# Substitutions in a minibinder against a putative pre-16S rRNA nuclease

The target was a putative pre-16S rRNA nuclease from Betaproteobacteria, possibly one domain of the full protein.

Target sequence: MSYSGTCVSVVIGIDYGLRRTGIAIGNHITQTARPLKTLIADKRLRLLDLLEPIIAEWQPDTIVLGLPSHPDGAEHEMTRAARNLARALEKRFNTPVMLIDERYSSVDSGGDDAKAAAVILQRFLQQTS

The starting design was an 89-residue minibinder: MKIVLFLRDKKGEEVRVLLKLEKGKFTTKPEISIEEMGELLRNSKGEEGVKSFERLLKALKKEEKKGKKDKNFKKFVKFLEEYLKELKQ

The two are predicted to dock like this:
Amino acid sequence: MSYSGTCVSVVIGIDYGLRRTGIAIGNHITQTARPLKTLIADKRLRLLDLLEPIIAEWQPDTIVLGLPSHPDGAEHEMTRAARNLARALEKRFNTPVMLIDERYSSVDSGGDDAKAAAVILQRFLQQTS
Amino acid sequence: MKIVLFLRDKKGEEVRVLLKLEKGKFTTKPEISIEEMGELLRNSKGEEGVKSFERLLKALKKEEKKGKKDKNFKKFVKFLEEYLKELKQ
């Protein structure tokens, strides 16, 4: 019944940053992830507005939000900001958000925010398969 | 059931297709004819593509066992089966 038409398979990954936020898209069934784009927003409301057309286009079953990777004195603020964003995303898009801890895993994306989001999402897909 | 595929056109550009299978009806966004889908599959190669498509075929076969499916679903499964056979030769 519900499983045949509502399988959890399309996932949006978000690598949240204070000014630049990376977005990736992926799929549980194929276990593939790709960078989608980088959003420029220094306020949560603007970030949500920029996400709206992306969410409408891909209709994800789940959003994966990476916690900040480096605890350089600002860890408590970034963690709180990520939790606030997660709640806002769930409320705005009516879509479950999973927070994942990337404090020790994000490194060599060459500064490409969308690629970093894809790495985070790919790791998530491999863990839940 | 929803699936996003990362396919290639004949110029090698990535084409992202959202597949939906709901109540036995198979649709795509953007709308792509079965013939166009077959071309995209044939242009899409690589080990990551093969494993991804093998997982997809397995999932579609499980869904096929659950009930009646429309003509487009059956054509897609057939194209996917033929595609995977060609890659293993």

The site on the target comprised strand residues Val10, Ile25 to Asn27, Gln31, Thr32 and Arg34 to Leu36, helical residues Ala56 to Trp58, and loop residues Ser9, Ile29, Thr30 and Gln59 to Asp61. All structures and outcomes here were computed, and none was confirmed by experiment. Substitutions always refer to the binder, and each round was compared with the current lead, initially the starting design.

## Round 1: I3Q+S52N+L56F

Predicted affinity fell with I3Q+S52N+L56F. In the binder's first strand, Ile3 had rested against target Asn27 and Ile29. In its second helix, Ser52 had hydrogen-bonded to the target's Thr30 backbone, and Leu56 had grazed target Ile29. The variant could not be placed reliably, but polar glutamine may have been a poor partner for Ile29.

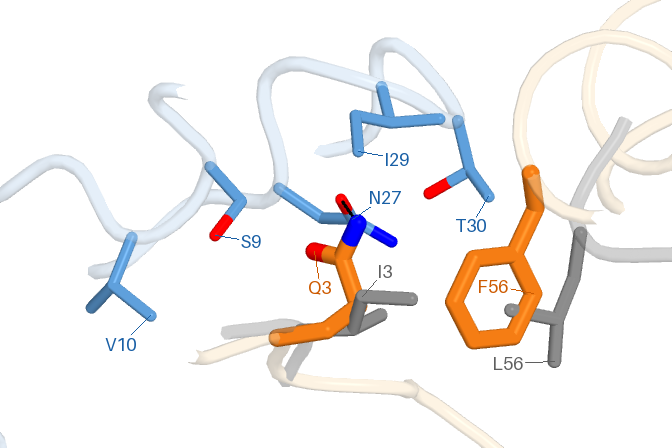
I3Q and L56F near target Asn27, Ile29 and Thr30, with old side chains in gray, new ones in orange and target residues in blue. Throughout, dashed lines are the polar contacts of just the one model drawn; a bond that most other predictions lack is treated as absent in the text.

## Round 2: L5E+L18N

L5E+L18N was predicted to be highly damaging. Binder Leu18, in the second strand, had lain against target Trp58, while Leu5 only brushed target Thr30. No dependable complex emerged. Asparagine offers an indole ring little hydrophobic surface, and glutamate may have unsettled the binder's own core.

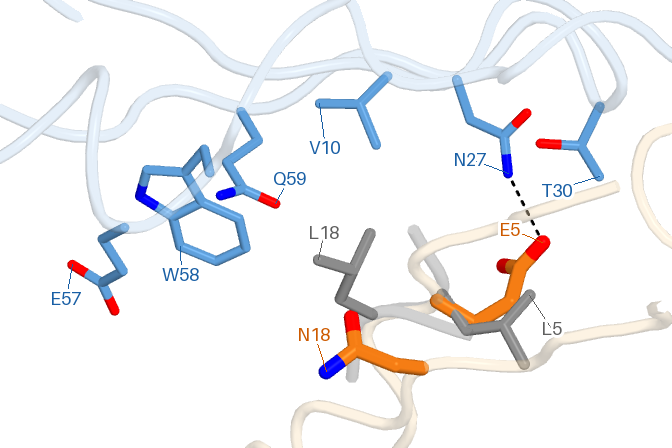
L18N and L5E with target Thr30, Glu57, Trp58 and Gln59.

## Round 3: I3L+L5E+F6M

With I3L+L5E+F6M, predicted affinity decreased sharply, and the binding mode was uncertain. Binder Phe6, in the first strand, had covered target Ile25, Thr32 and Arg34, a surface that flexible methionine might fill less well. The recurring L5E and the changed branching at position 3 could also have contributed.

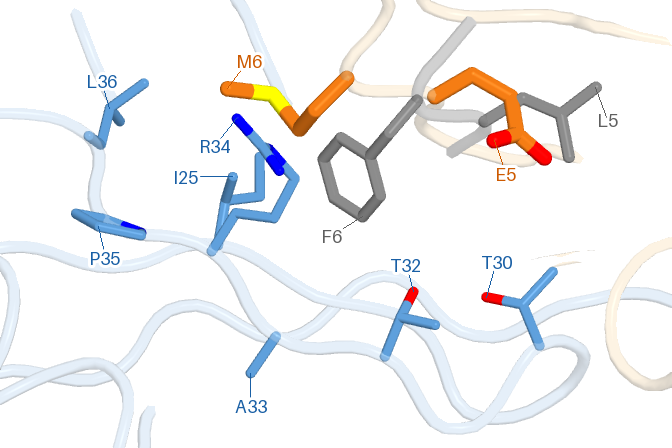
F6M and L5E with target Ile25, Thr30, Thr32 and Arg34.

## Round 4: I3L+F6M+L56A

I3L+F6M+L56A was predicted to weaken binding greatly, again without a trustworthy pose. Binder Leu5 was intact, so this loss did not require L5E. Suspicion fell on the shared I3L and F6M, although alanine at position 56 also offered less reach toward target Ile29.

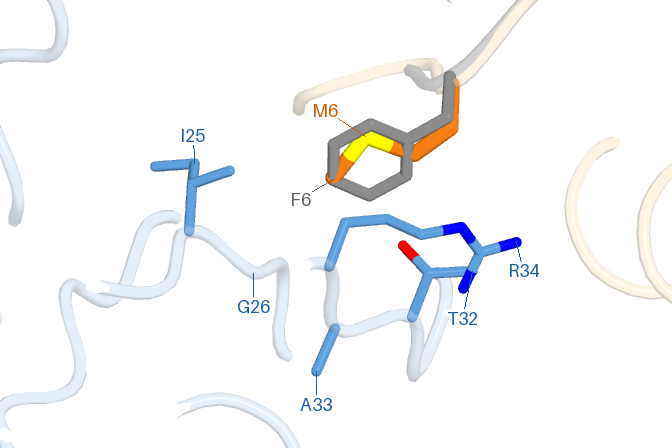
F6M beside target Ile25, Thr32 and Arg34.

## Round 5: I3F+R16K+A59L

Predicted affinity rose with I3F+R16K+A59L, which became the current lead. Binder Phe3 and second-helix Leu59 both put larger hydrophobic groups against target Ile29, though position 3 lost touch with target Asn27. In the second strand, Lys16 kept arginine's contact with target Trp58 and its hydrogen bond to the Pro35 backbone, and also reached Ile25 and Leu36.

Elsewhere, binder Val4 gained a backbone hydrogen bond to target Asn27, and binder Glu47 a salt bridge to target Arg34. Fuller hydrophobic coverage plausibly helped, but no single substitution could be credited.

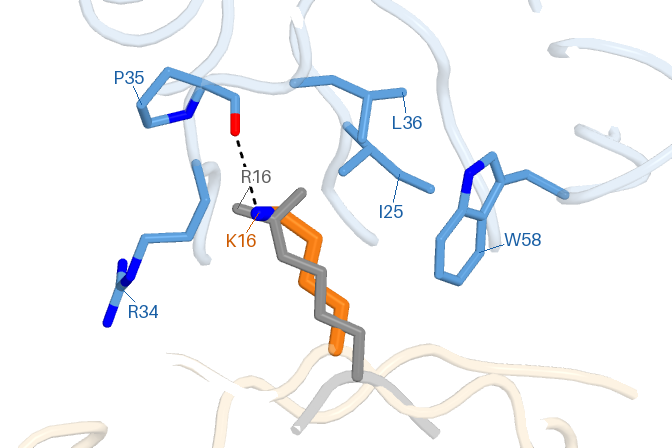
R16K among target Ile25, Arg34, Pro35, Leu36 and Trp58.

## Round 6: L56H+Y83R

L56H+Y83R was predicted to be advantageous and was carried forward. Binder Leu56 had been lying against target Ile29, whereas His56 hydrogen-bonded to target Asn27, whose amide suits an imidazole partner. Position 83, in the third helix, made no lasting target contact before or after, so histidine seemed the likelier contributor. The gain came despite binder Lys16 and Ser52 losing their hydrogen bonds to the target backbone.

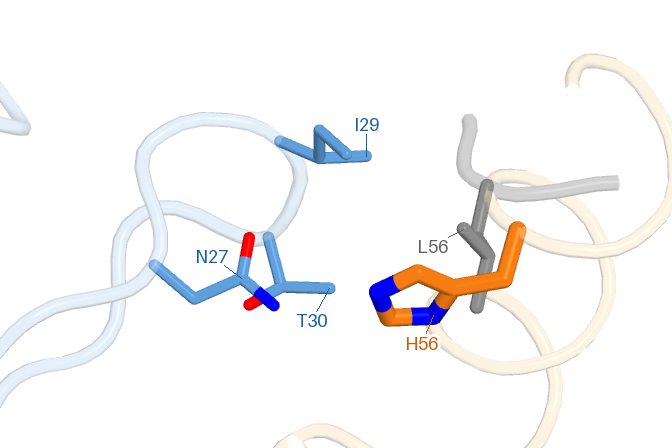
L56H beside target Asn27, Ile29 and Thr30.

## Round 7: V4F+K20R

Predicted affinity fell steeply with V4F+K20R. Binder Val4 had nestled among target Val10, Ile25, Asn27 and Trp58, and second-strand Lys20 had hydrogen-bonded to target Gln59. The variant's placement was unreliable. A phenyl ring may have been too bulky for valine's niche, though the arginine was not tested separately.

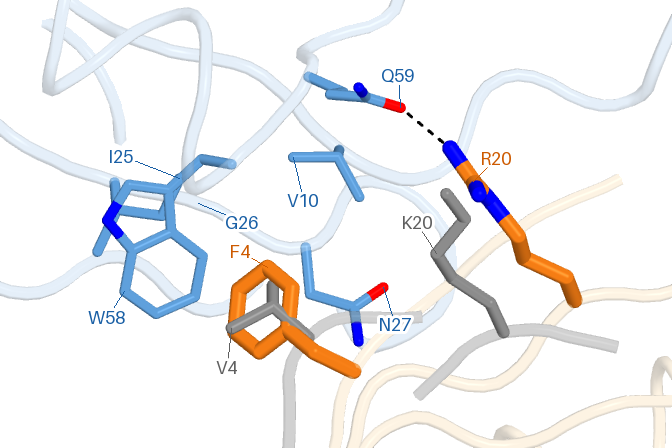
V4F and K20R with target Val10, Ile25, Asn27, Trp58 and Gln59.

## Round 8: E14Y+R55E

E14Y+R55E was predicted to weaken binding severely and gave no credible pose. Binder Glu14, in the second strand, had formed a salt bridge with target Arg34, which neutral tyrosine cannot do. Second-helix Arg55 had lain along target Ile29 and hydrogen-bonded to its backbone, a role unsuited to glutamate, which is no donor when charged.

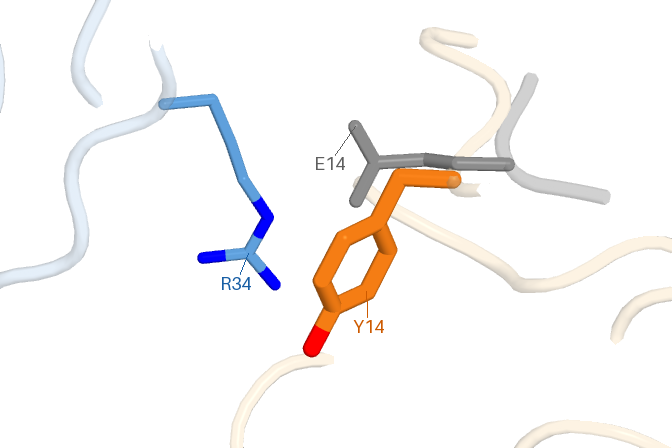
E14Y near target Arg34, with the variant laid onto the earlier design's pose.

## Round 9: V17I+K29Q+L59F

For V17I+K29Q+L59F, predicted affinity decreased greatly. Binder Lys29, in the third strand, had hydrogen-bonded to the backbone of target Ala56. Binder Leu59 had met target Ile29, and Val17 had only skimmed target Trp58. Losing the lysine's reach or crowding the hydrophobic positions could have mattered, but the complex was too uncertain to tell.

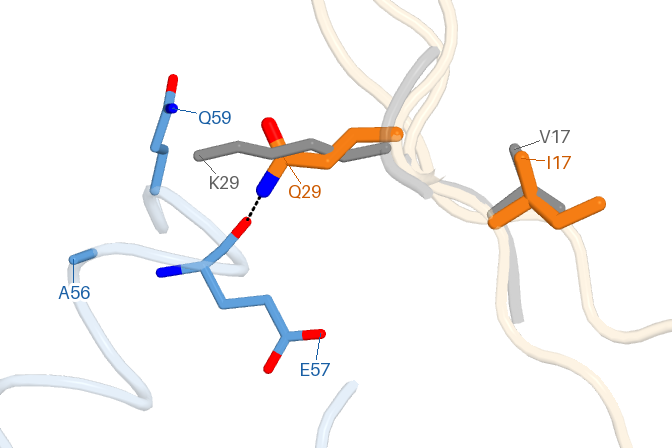
K29Q and V17I near target Ala56, Glu57 and Gln59.

## Round 10: M1L+L18F+L59F

M1L+L18F+L59F was predicted to be very damaging, with no reliable arrangement on the target. Binder Met1 had no persistent contact in the current lead, while Leu18 and Leu59 sat against target Trp58 and Ile29, respectively. Phenylalanine preserved their hydrophobic character, so size or shape was the more plausible problem.

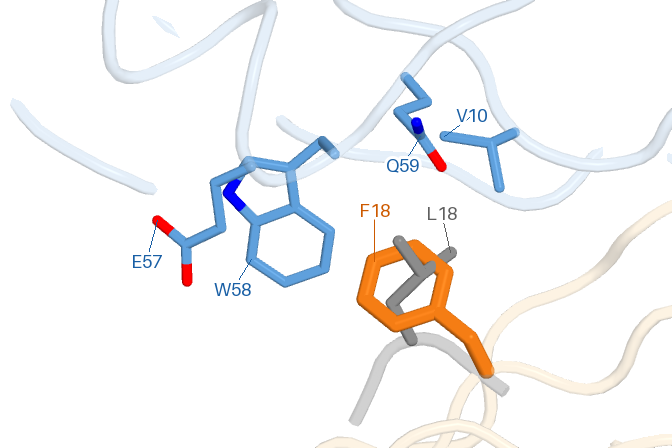
L18F near target Val10, Glu57, Trp58 and Gln59.

## Round 11: K11N+G49A+G67N

Predicted affinity increased with K11N+G49A+G67N, and this variant became the current lead. Binder loop positions 11 and 67 and second-helix position 49 made no sustained target contact in either design. Elsewhere, binder Glu48 gained a salt bridge to target Arg34, Arg55 reached target Thr30, and His56 met target Ile29, while some packing on target Thr30 and Thr32 disappeared. Alanine may have steadied the helix, but any such effect was indirect.

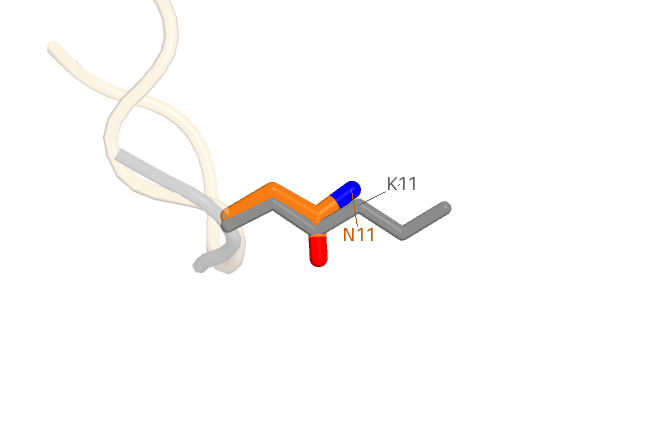
K11N, with no target residue close enough to be drawn.

## Round 12: K2L+E14Q

K2L+E14Q was predicted to reduce affinity drastically, leaving the pose unresolved. Binder Lys2, in the first strand, had formed a salt bridge with target Asp61, hydrogen-bonded to target Ser9 and Gln59, and touched Val10. Neutralizing both it and binder Glu14, a partner of target Arg34, probably removed important charge pairing.

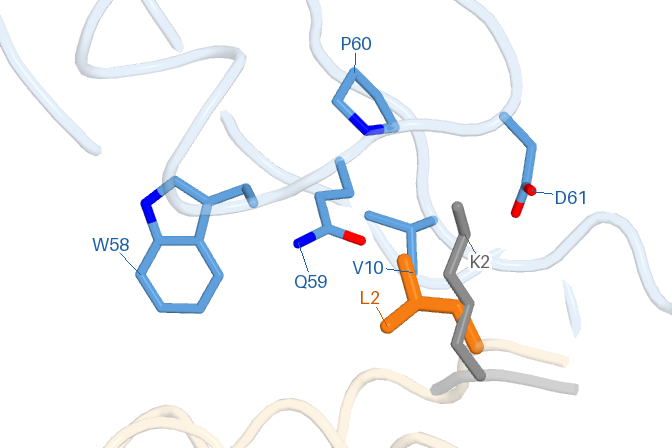
K2L near target Val10, Gln59 and Asp61, with the variant laid onto the earlier design's pose.

## Round 13: K16R+S52A

K16R+S52A was predicted to be tolerated, with essentially no change, and was not kept. Binder Arg16 retained target Arg34 and Trp58 and hydrogen-bonded to the Pro35 backbone, but gave up Ile25 and Leu36. Binder Ala52 settled against target Thr30, which serine had hardly reached. These trades, with others elsewhere, apparently balanced.

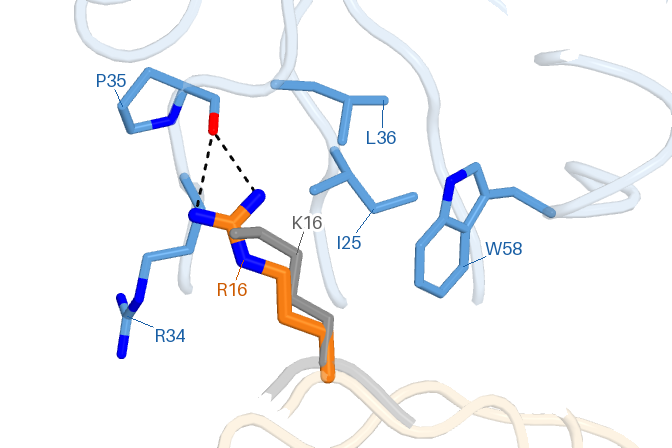
K16R among target Ile25, Arg34, Pro35, Leu36 and Trp58.

## Round 14: E14A+V17A+E48L

Predicted affinity fell heavily with E14A+V17A+E48L, and no convincing complex formed. Binder Glu14 and Glu48 had both paired with target Arg34, whereas Val17 was marginal to the interface. Stripping away the arginine's acidic partners was the likeliest explanation.

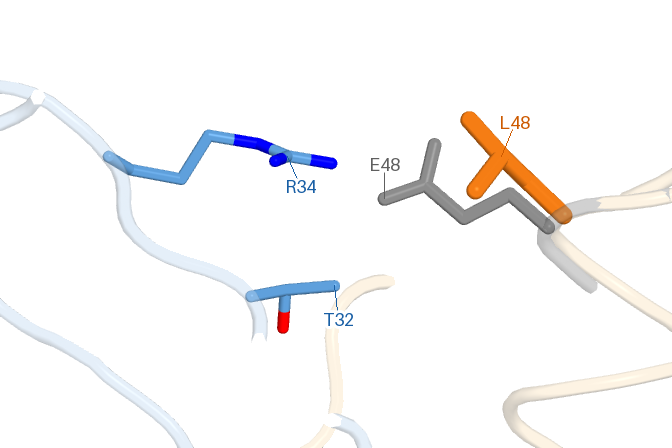
E48L near target Thr32 and Arg34, with the variant laid onto the earlier design's pose.

## Round 15: K16Q+K29N+H56L

K16Q+K29N+H56L was predicted to weaken binding markedly. Binder Gln16 kept target Trp58 but lost Ile25, Arg34 and Leu36. Binder Asn29 scarcely reached target Glu57, where lysine had rested. Binder Leu56 gave up the hydrogen bond to target Asn27 and only grazed Ile29. With every changed position less engaged, the loss may have been cumulative.

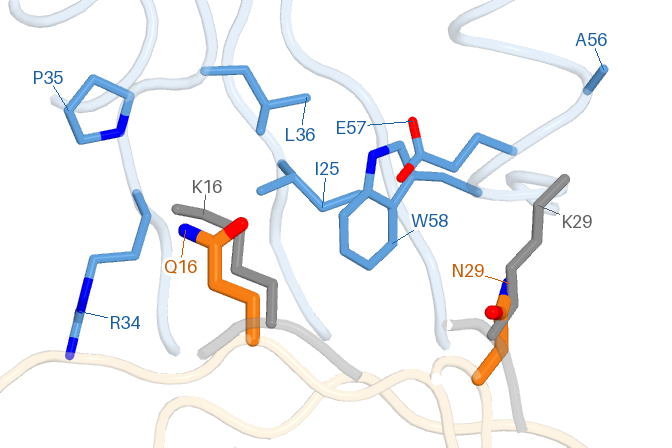
K16Q and K29N with target Ile25, Arg34, Leu36, Glu57 and Trp58.

## Round 16: E14D+L59F

Predicted affinity decreased with E14D+L59F. Binder Asp14 preserved the salt bridge to target Arg34, but both it and Lys16 stopped packing against that residue. Binder Phe59 still met target Ile29. Every variant containing L59F had fared worse, suggesting a preference for leucine, although it was never changed alone.

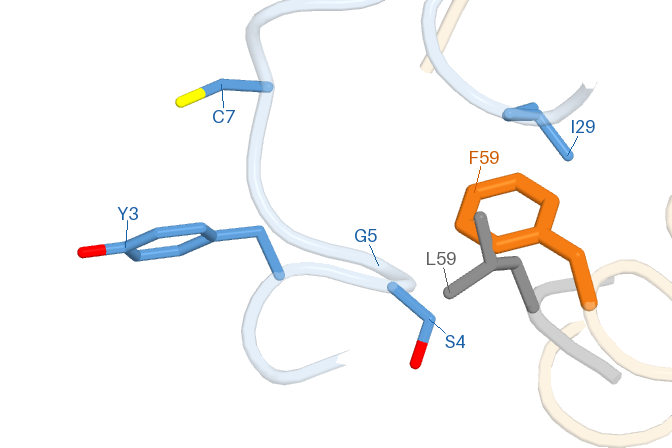
L59F near target Tyr3, Ser4, Cys7 and Ile29.

## Round 17: F3Y+E14D+R55Q

F3Y+E14D+R55Q was predicted to be damaging. Binder Tyr3 kept target Ile29 and added Ser9. Asp14 this time both paired with and lay against target Arg34, so lost packing there could not explain both aspartate results. Binder Gln55 retained the hydrogen bond to the target's Ile29 backbone but lost the one to Gln31. Both it and His56 ceased to cover Ile29, which may account for the decline.

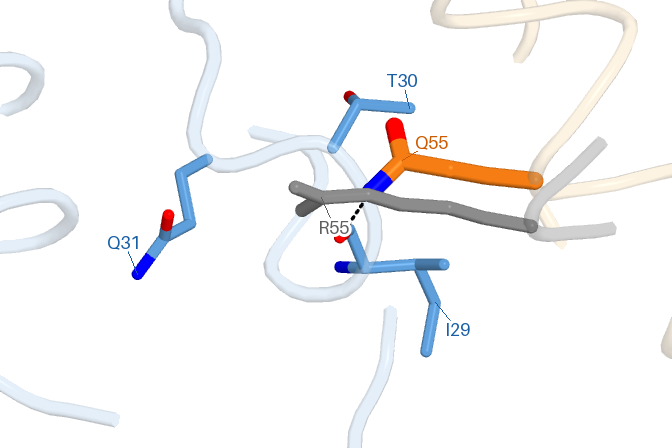
R55Q beside target Ile29, Thr30 and Gln31.

## Round 18: F3M+F6Y

With F3M+F6Y, predicted affinity fell sharply. Binder Met3 still touched target Ile29. Tyr6 gained hydrogen bonds to the backbone of target Asn27 and Thr32 but left Ile25. Binder Val4 also lost target Trp58, and Arg55 its hydrogen bond to the Ile29 backbone. Accommodating the hydroxyl may have disturbed the hydrophobic fit, though methionine's share was unknown.

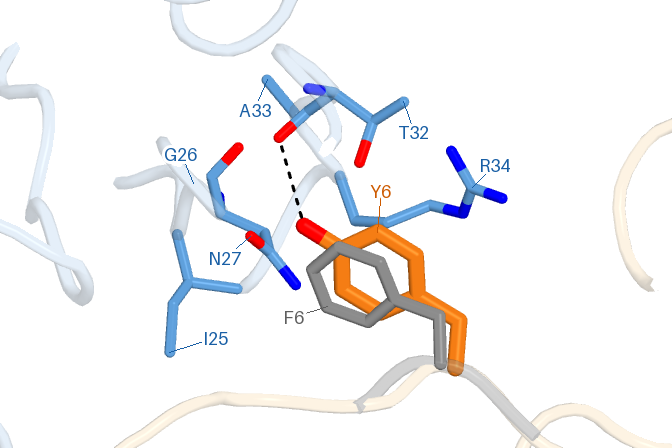
F6Y among target Ile25, Asn27, Thr32 and Arg34.

## The final design

The best design was the lead from round 11, carrying I3F+K11N+R16K+G49A+L56H+A59L+G67N+Y83R. Its predicted affinity was far above the starting design's, and its interface was modelled with confidence.

Final sequence: MKFVLFLRDKNGEEVKVLLKLEKGKFTTKPEISIEEMGELLRNSKGEEAVKSFERHLKLLKKEEKKNKKDKNFKKFVKFLEERLKELKQ

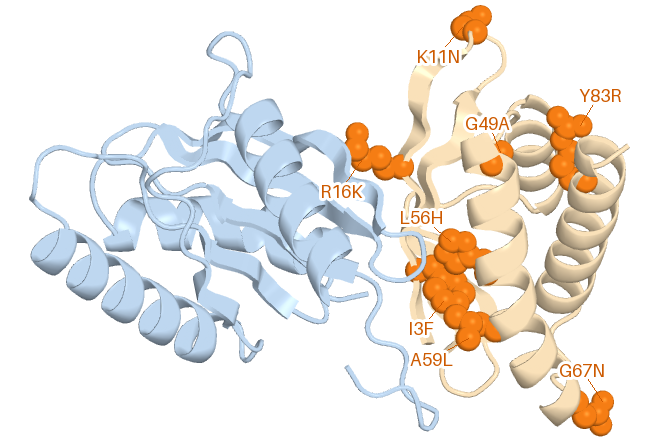
The whole final complex, with the target in pale blue, the binder in pale orange and side chains that differ from the start as orange spheres.

## What this target wants from a binder

The predictions favored closely fitted hydrophobic side chains: binder Val4 and Leu18 against target Trp58, Phe6 over target Ile25, Thr32 and Arg34, and Phe3 and Leu59 against target Ile29. Binder position 16 suited a long, basic side chain, either lysine or arginine.

Around these, they favored complementary polar groups. Binder Lys2 paired with target Asp61, and Glu14 and Glu48 with target Arg34. Binder His56 hydrogen-bonded to target Asn27, and Arg55 to target Gln31 and the Ile29 backbone, while binder Lys20 and Lys29 met target Gln59 and Glu57.

Variants that neutralized the salt bridges, put phenylalanine at binder positions 4, 18 or 59, replaced Phe6, or shortened Glu14, Lys29 or Arg55 all had lower predicted affinity. Because substitutions always came in groups, these remained inferred preferences for each position.